# Substitutions in a minibinder against a Paenibacillus CDI immunity protein

The target is a CDI immunity protein domain-containing protein from Paenibacillus.

Target sequence: MYKILTTKAEIDRLVESYFWIIDFPRALTYFGDHERHGYGSGPLEVQFSSYHMPEEEEYIGDQKVCFIGEPPAYDEDVIAVMEHDEFYNYLMIYSEKYVEEHPEAKQEIYNLLDMVKKRLGLHS

Starting binder: SSRLKRMLEWMIEKAEENGVDPDVIERLRELQANADFMSDEELKAAIRALAHEPAMPKVLFYEV

A model of the two together, with the target as the first chain:
Amino acid sequence: MYKILTTKAEIDRLVESYFWIIDFPRALTYFGDHERHGYGSGPLEVQFSSYHMPEEEEYIGDQKVCFIGEPPAYDEDVIAVMEHDEFYNYLMIYSEKYVEEHPEAKQEIYNLLDMVKKRLGLHS
Amino acid sequence: SSRLKRMLEWMIEKAEENGVDPDVIERLRELQANADFMSDEELKAAIRALAHEPAMPKVLFYEV
């Protein structure tokens, strides 16, 4: 069903496409809320492992995050599955970019990042 | 590019389906009409700006 993206270049592009269009602070709010299982639009989405039950065919594996691209953003259905730490690394990159453009949001963004880190079970 | 124009068409469809302020829909359609005369960077920036108009994020983005 989904074409699995495996190269860094393809994965980076899908992640960039998602964060190009998404409302970044709102996305972080959803990512940090353990009651939420994904956020995005029809053509560009993020889903956590908890979105599907383990017995479902669409289950992406335990402790994973995926980015999904669909038409019209992509010509076909594509998916990139990654570990929690890989996902968090992308969030740090895009948070720095957002804060550079919106310096007044620095405290808000880093507070939201800390909540996501806790949700992902990552320890400092 | 054709991908950016298809994304814009999708945004207009969602805005119309959800009864978004006609002024916002008019601006989306004006951007659509001008898209062929814009660089990809200009078009990307304009699309992003309209996607973040106050009425638009709740229409385009949702918990999945």

All structures and outcomes here are computed predictions, and none has been checked by experiment.

## Round 1: Phe61Ile and Glu63His

Binder Phe61 lies against target Ile21, Ile22 and Tyr39 through Ser41, while Glu63 touches target Tyr30 and pairs with Arg36. What happens with isoleucine and histidine?

Prediction: The pair is predicted to be harmful, and the starting binder remains the working design. No reliable complex emerges, perhaps because isoleucine cannot fill the ring's space or because the salt bridge is missed.

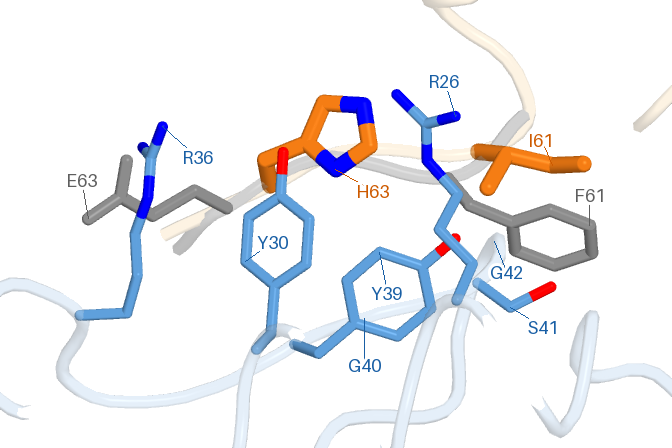
Phe61Ile and Glu63His, with old side chains gray and new ones orange, near target Tyr30, Arg36 and Tyr39 in blue. Only one of the repeated predictions is pictured each time, with dashes for its possible hydrogen bonds; the text follows the consensus of the predictions, so the two can differ.

## Round 2: Tyr62Glu and Val64His

Binder Tyr62 hydrogen-bonds to target Gly40 and Gly42 and touches Ser41. Val64 meets target Gly38, Glu45 and Tyr51. How do glutamate and histidine fare?

Prediction: They are predicted to be harmless, but are not kept. Glu62 retains only the Gly40 backbone bond, while His64 pairs with the backbone of target His37 and Gly38. Gains and losses may cancel.

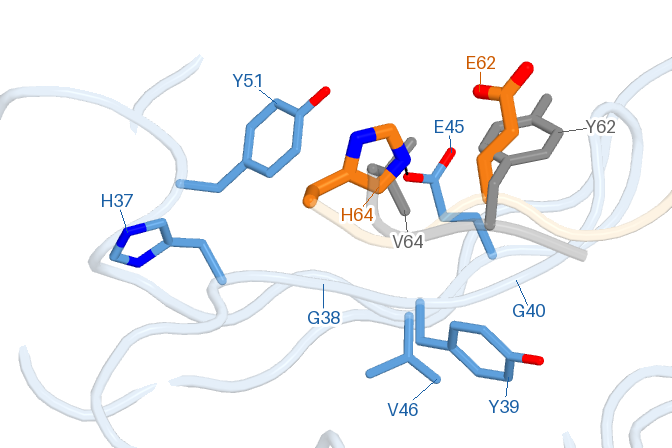
Tyr62Glu and Val64His beside target His37, Gly38, Gly40 and Tyr51.

## Round 3: Arg3Met and Val64His

Binder Arg3 touches target Ala73 and bonds to its backbone. What if it becomes methionine while Val64, beside target Gly38 and Tyr51, becomes histidine?

Prediction: This is predicted to be helpful, and both substitutions enter the working design. Met3 rests on Ala73 without the hydrogen bond, and His64 again bonds to target His37 and Gly38. Longer strand pairing and a nonpolar neighbor for Ala73 may both contribute.

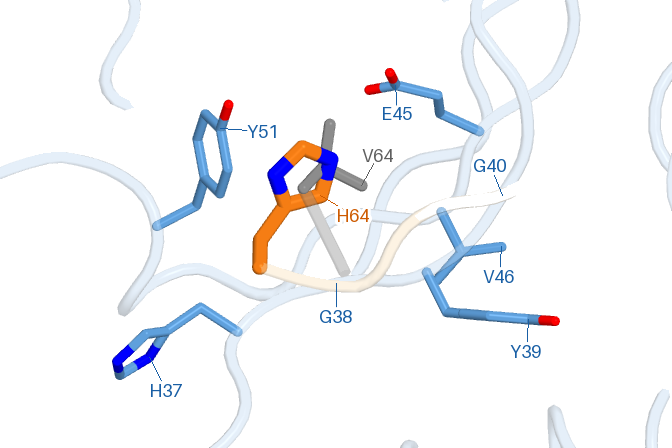
Val64His with target His37, Gly38, Glu45 and Tyr51.

## Round 4: Met38Ile, Arg48Lys, Tyr62Glu and Glu63Pro

Binder Met38 has no lasting target contact, and Arg48 meets target Trp20 and Glu101. Tyr62 lies along target Gly40 through Gly42 and bonds to Glu45, while Glu63 pairs with target Arg36. What does replacing them all do?

Prediction: The set is predicted to be helpful and is carried forward. Lys48 keeps arginine's partners, Glu62 keeps the Gly40 bond, and Ile38 stays off the interface. Pro63 gives up the salt bridge but touches target Tyr39 as well as Tyr30 and Arg36, so nonpolar contact may suit this aromatic patch.

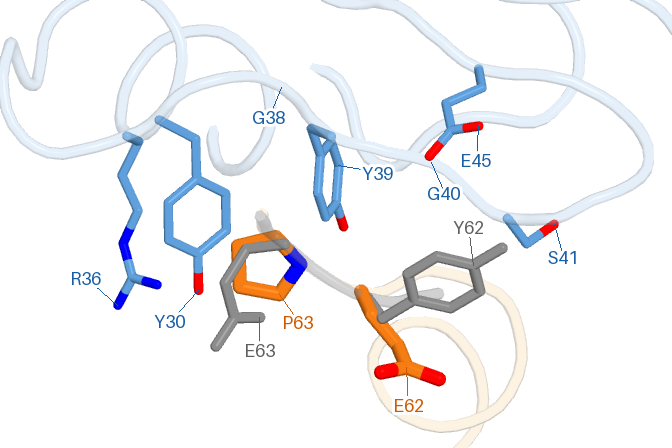
Tyr62Glu and Glu63Pro near target Tyr30, Arg36, Tyr39 and Gly40.

## Round 5: Lys48Arg, Glu62Tyr and Pro63Glu

Binder Lys48 pairs with target Glu101, Glu62 bonds to target Gly40, and Pro63 reaches target Tyr39. What if these revert while Ile38 stays?

Prediction: Reverting is predicted to be harmful and is dropped. The Glu101 and Tyr39 contacts disappear, and binder His64 leaves target Glu45. Ile38 alone therefore seems unlikely to explain the previous gain.

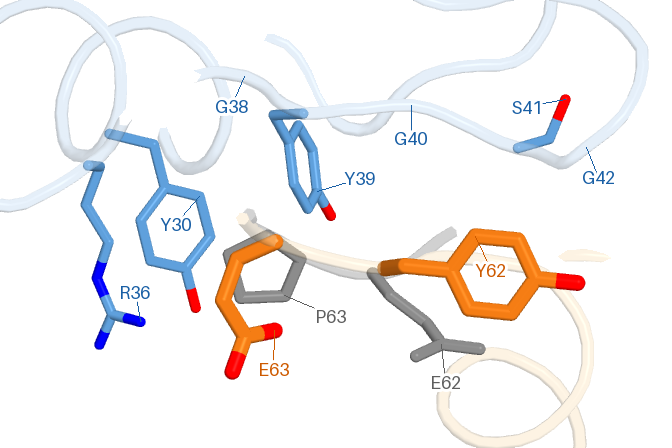
Glu62Tyr and Pro63Glu near target Tyr30, Arg36, Tyr39 and Ser41.

## Round 6: Glu62His and Pro63Ile

Binder Glu62 holds target Gly40 through its backbone, and Pro63 sits against target Tyr30, Arg36 and Tyr39. How do histidine and isoleucine compare?

Prediction: The exchange is predicted to be harmless, and the working design stands. Ile63 keeps proline's partners, consistent with a nonpolar preference. His62 adds target Ser41 and Glu45, but losses elsewhere, including binder Lys48's salt bridge, may offset this.

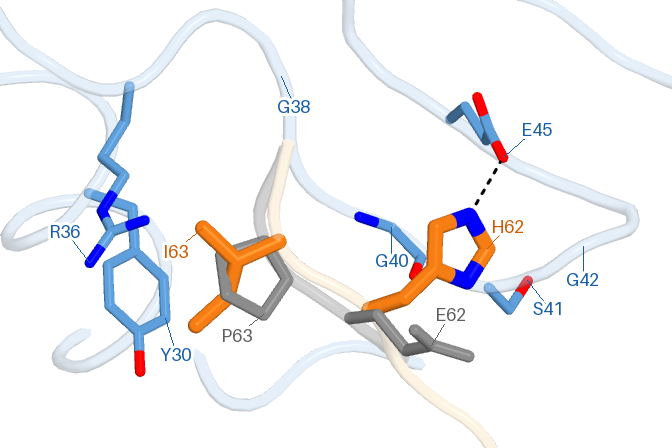
Glu62His and Pro63Ile with target Tyr30, Arg36, Ser41 and Glu45.

## Round 7: Met3Arg and Trp10Tyr

Binder Met3 touches target Ala73, and Trp10 covers target Ser41, Pro43 and Pro72. What follows from arginine and tyrosine?

Prediction: They are predicted to be very harmful and are discarded. Arg3 regains its Ala73 bond, but Tyr10 misses Ser41 and binder Lys48 loses its salt bridge. The smaller ring may cover this surface less well, though undoing Met3 could share the blame.

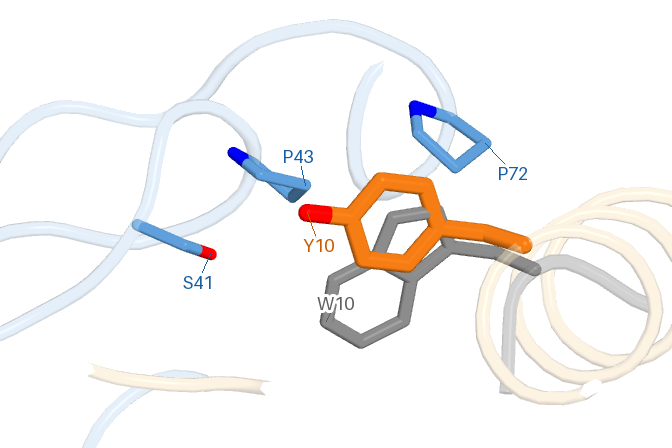
Trp10Tyr against target Ser41, Pro43 and Pro72.

## Round 8: Ile47Met, His52Phe and Lys58Tyr

Binder Ile47 leans on target Trp20, His52 bonds to the backbone of target Ile21 and Ile22, and Lys58 grazes target Arg26. How do methionine, phenylalanine and tyrosine do?

Prediction: The combination, predicted to be very harmful, is not kept. Met47 still meets Trp20, although binder Lys48 no longer does, and Tyr58 settles against Arg26. Phe52 touches target Ile22 and Asp23 but cannot supply histidine's hydrogen bonds, a plausible cause.

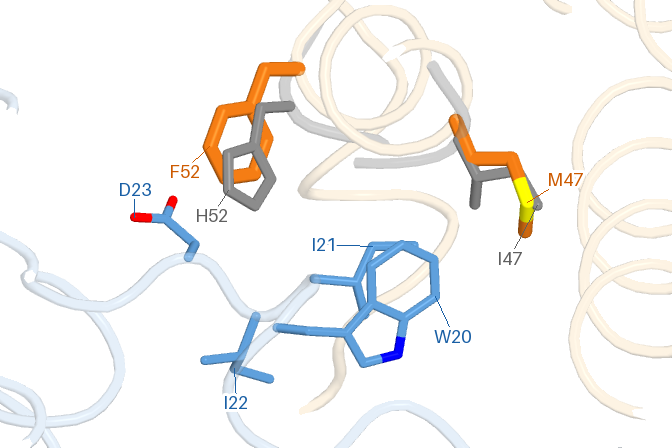
Ile47Met and His52Phe beside target Trp20 through Asp23.

## Round 9: Leu4Pro, Asn18Gly and Asn34Glu

Binder Leu4 contacts target Trp20, while Asn18 and Asn34 have no steady target partners. What do proline, glycine and glutamate bring?

Prediction: Together they are predicted to be helpful, and all join the working design. Pro4 only brushes Trp20, but binder Met3 and Met7 now reach it. Binder Arg6 trades its salt bridge with target Asp75 for a bond to the backbone of target Ala73. Proline is often tolerated near a helix's start and may adjust its fit here, though its effect is not isolated.

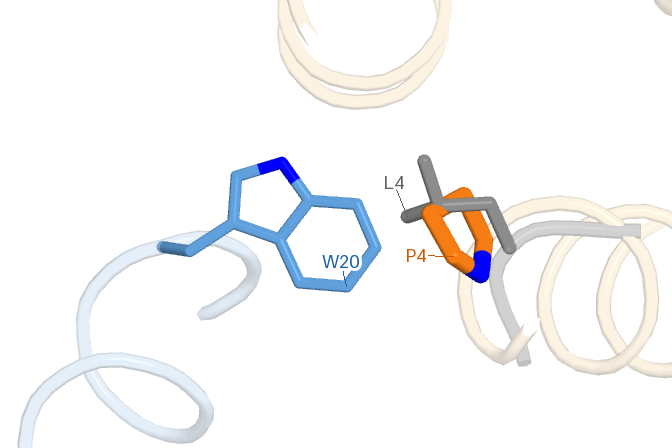
Leu4Pro next to target Trp20.

## Round 10: Lys44Arg and Ala51Ile

Binder Lys44 pairs with target Glu16 and holds Trp20, while Ala51 touches target Ile21. What do larger side chains do here?

Prediction: Enlarging them is predicted to be harmful, so neither stays. Both keep their partners, and binder Met11 gains contact with Ile21. The contacts do not explain the decline.

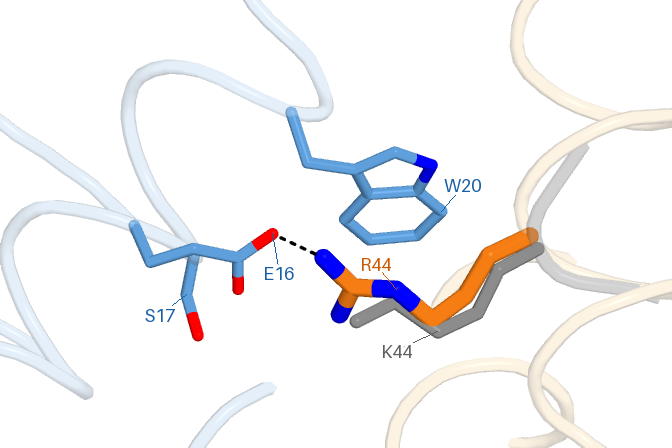
Lys44Arg with target Glu16, Ser17 and Trp20.

## Round 11: Glu62Val and His64Asp

Binder Glu62 bonds to target Gly40, and His64 to target His37, Gly38 and Glu45. What about valine and aspartate?

Prediction: These substitutions are predicted to be harmful and are set aside. Val62 keeps its backbone bond, but Asp64 loses His37 and Glu45, and binder Pro63 leaves target Tyr39. Repulsion between Asp64 and Glu45 is a likely contributor.

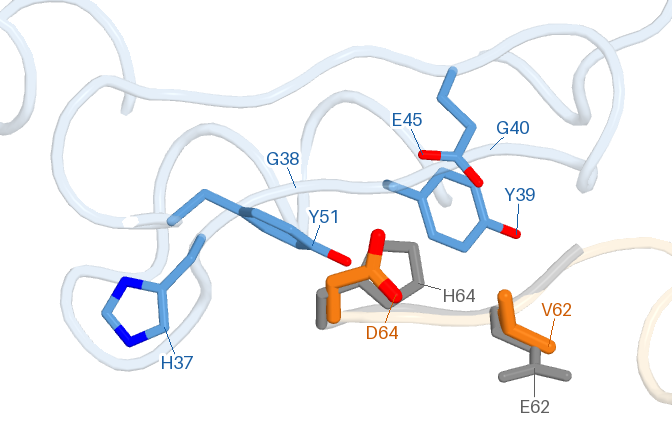
Glu62Val and His64Asp near target His37, Gly40 and Glu45.

## Round 12: Arg6Ala and His52Gln

Binder Arg6 bonds to the target backbone at Pro72 and Ala73, as His52 does at Ile21 and Ile22. How do alanine and glutamine perform?

Prediction: The pair is predicted to be harmful and is left out. Gln52 preserves histidine's bonds, but Ala6 hardly reaches Pro72, and binder Lys44 loses its salt bridge. Removing arginine's hydrogen bonds may be the main cost.

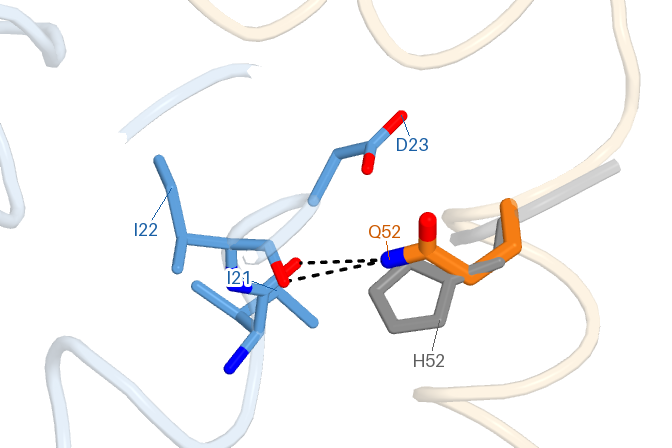
His52Gln beside target Ile21, Ile22 and Asp23.

## Round 13: Lys48Gln, His52Asn and His64Leu

Binder Lys48 meets target Trp20 and Glu101, His52 holds target Ile21 and Ile22, and His64 bonds to target His37, Gly38 and Glu45. What if they become glutamine, asparagine and leucine?

Prediction: The trio is predicted to be harmless, leaving the working design unchanged. Gln48 swaps the salt bridge for a bond to Trp20's backbone, and Asn52 makes only faint contact. Leu64 preserves the strand pairing and adds packing against His37, which may help compensate.

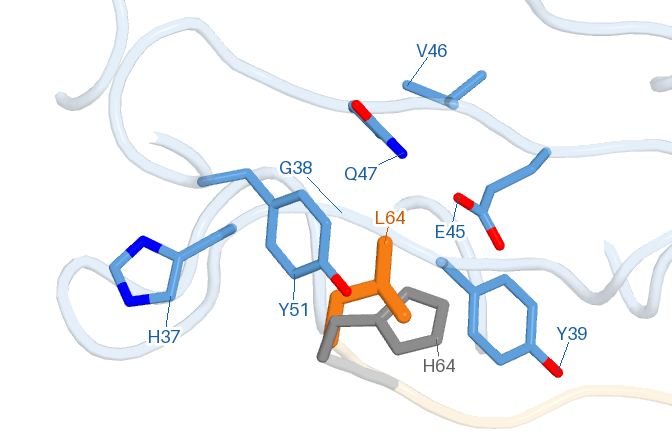
His64Leu among target His37, Gly38, Glu45 and Tyr51.

## Round 14: Met11Leu, Lys44Thr and Phe61Arg

Binder Met11 skims target Ile21, Lys44 engages target Glu16 and Trp20, and Phe61 sits among target Ile21, Ile22 and Tyr39. What comes of leucine, threonine and arginine?

Prediction: They are predicted to be very harmful and are rejected. With no dependable bound structure, the cause is uncertain. Arg61 would put charge in a largely nonpolar site, and threonine cannot form lysine's salt bridge.

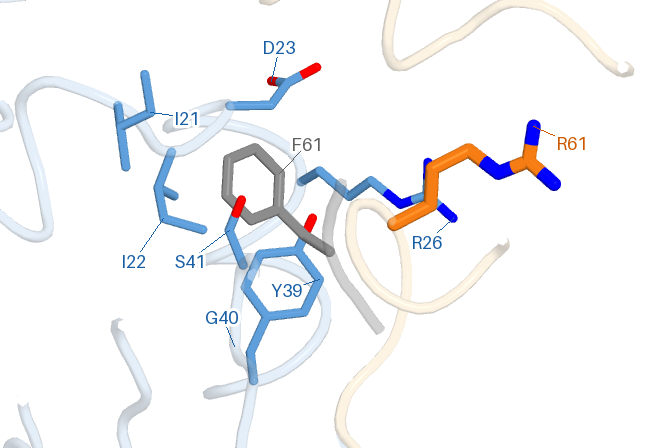
Phe61Arg with target Ile21, Ile22, Arg26 and Tyr39.

## Round 15: Pro4Arg, Ile47Arg and Pro63Asp

Binder Pro4 brushes target Trp20, Ile47 rests on it, and Pro63 meets target Tyr30, Arg36 and Tyr39. What if all become charged?

Prediction: Adding these charges is predicted to be very harmful, and none is kept. The binder cannot be placed with confidence. Lost nonpolar contact with the target's aromatic rings is a reasonable guess.

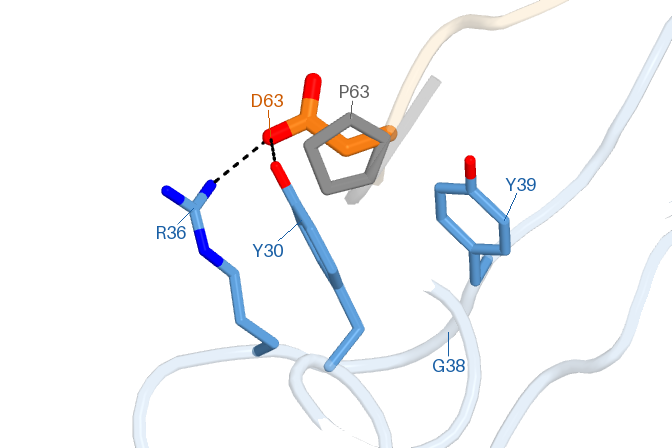
Pro63Asp near target Tyr30, Arg36 and Tyr39.

## Round 16: Met3Ala, Lys44Thr, Leu60Gln and Glu62Leu

Binder Met3 spans target Trp20 and Ala73, and Lys44 pairs with target Glu16. Leu60 grazes target Gly40 and Ser41, while Glu62 bonds to Gly40. How does replacing them turn out?

Prediction: The set is predicted to be very harmful, and the working design stays. No trustworthy complex shows why. Lys44Thr recurs from round 14, which casts suspicion on it, though shortening Met3 may also matter.

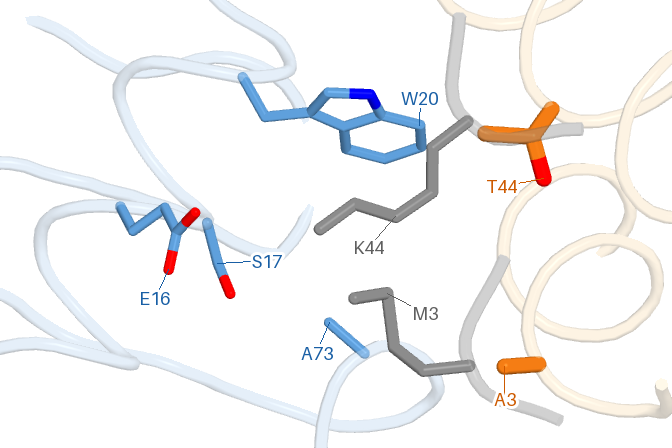
Met3Ala and Lys44Thr with target Glu16, Trp20 and Ala73.

## What does this target want from a binder?

The best design is the one from round 9, with a confidently modelled interface that is predicted to be far better than the starting one. It carries Arg3Met, Leu4Pro, Asn18Gly, Asn34Glu, Met38Ile, Arg48Lys, Tyr62Glu, Glu63Pro and Val64His.

Final binder: SSMPKRMLEWMIEKAEEGGVDPDVIERLRELQAEADFISDEELKAAIKALAHEPAMPKVLFEPH

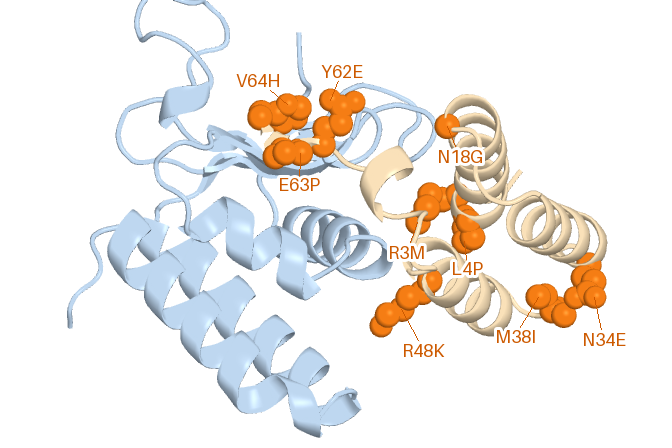
The final complex, with the target pale blue, the binder pale orange and substituted side chains as orange spheres.

Substitutions always come in groups here, so single-position preferences are inferences. The predictions favor surrounding target Trp20 with binder Met3, Met7 and Ile47, plus Lys44 and Lys48, whose charged tips reach target Glu16 and Glu101. They also favor keeping large aromatics: binder Trp10 over target Pro43 and Pro72, and binder Phe61 against target Ile21, Ile22 and Tyr39.

In the binder's terminal strand, they favor backbone pairing with target His37, Gly38 and Gly40, proline or isoleucine at 63, and histidine or leucine at 64. Position 62 appears more permissive. Hydrogen-bond donors suit binder positions 6 and 52, although the bonds from 52 can apparently be offset.

The predictions disfavor designs that put charge at binder positions 47, 61 or 63, aspartate at 64, phenylalanine at 52, threonine at 44 or a smaller ring at 10, as well as those that enlarge 44 and 51 together.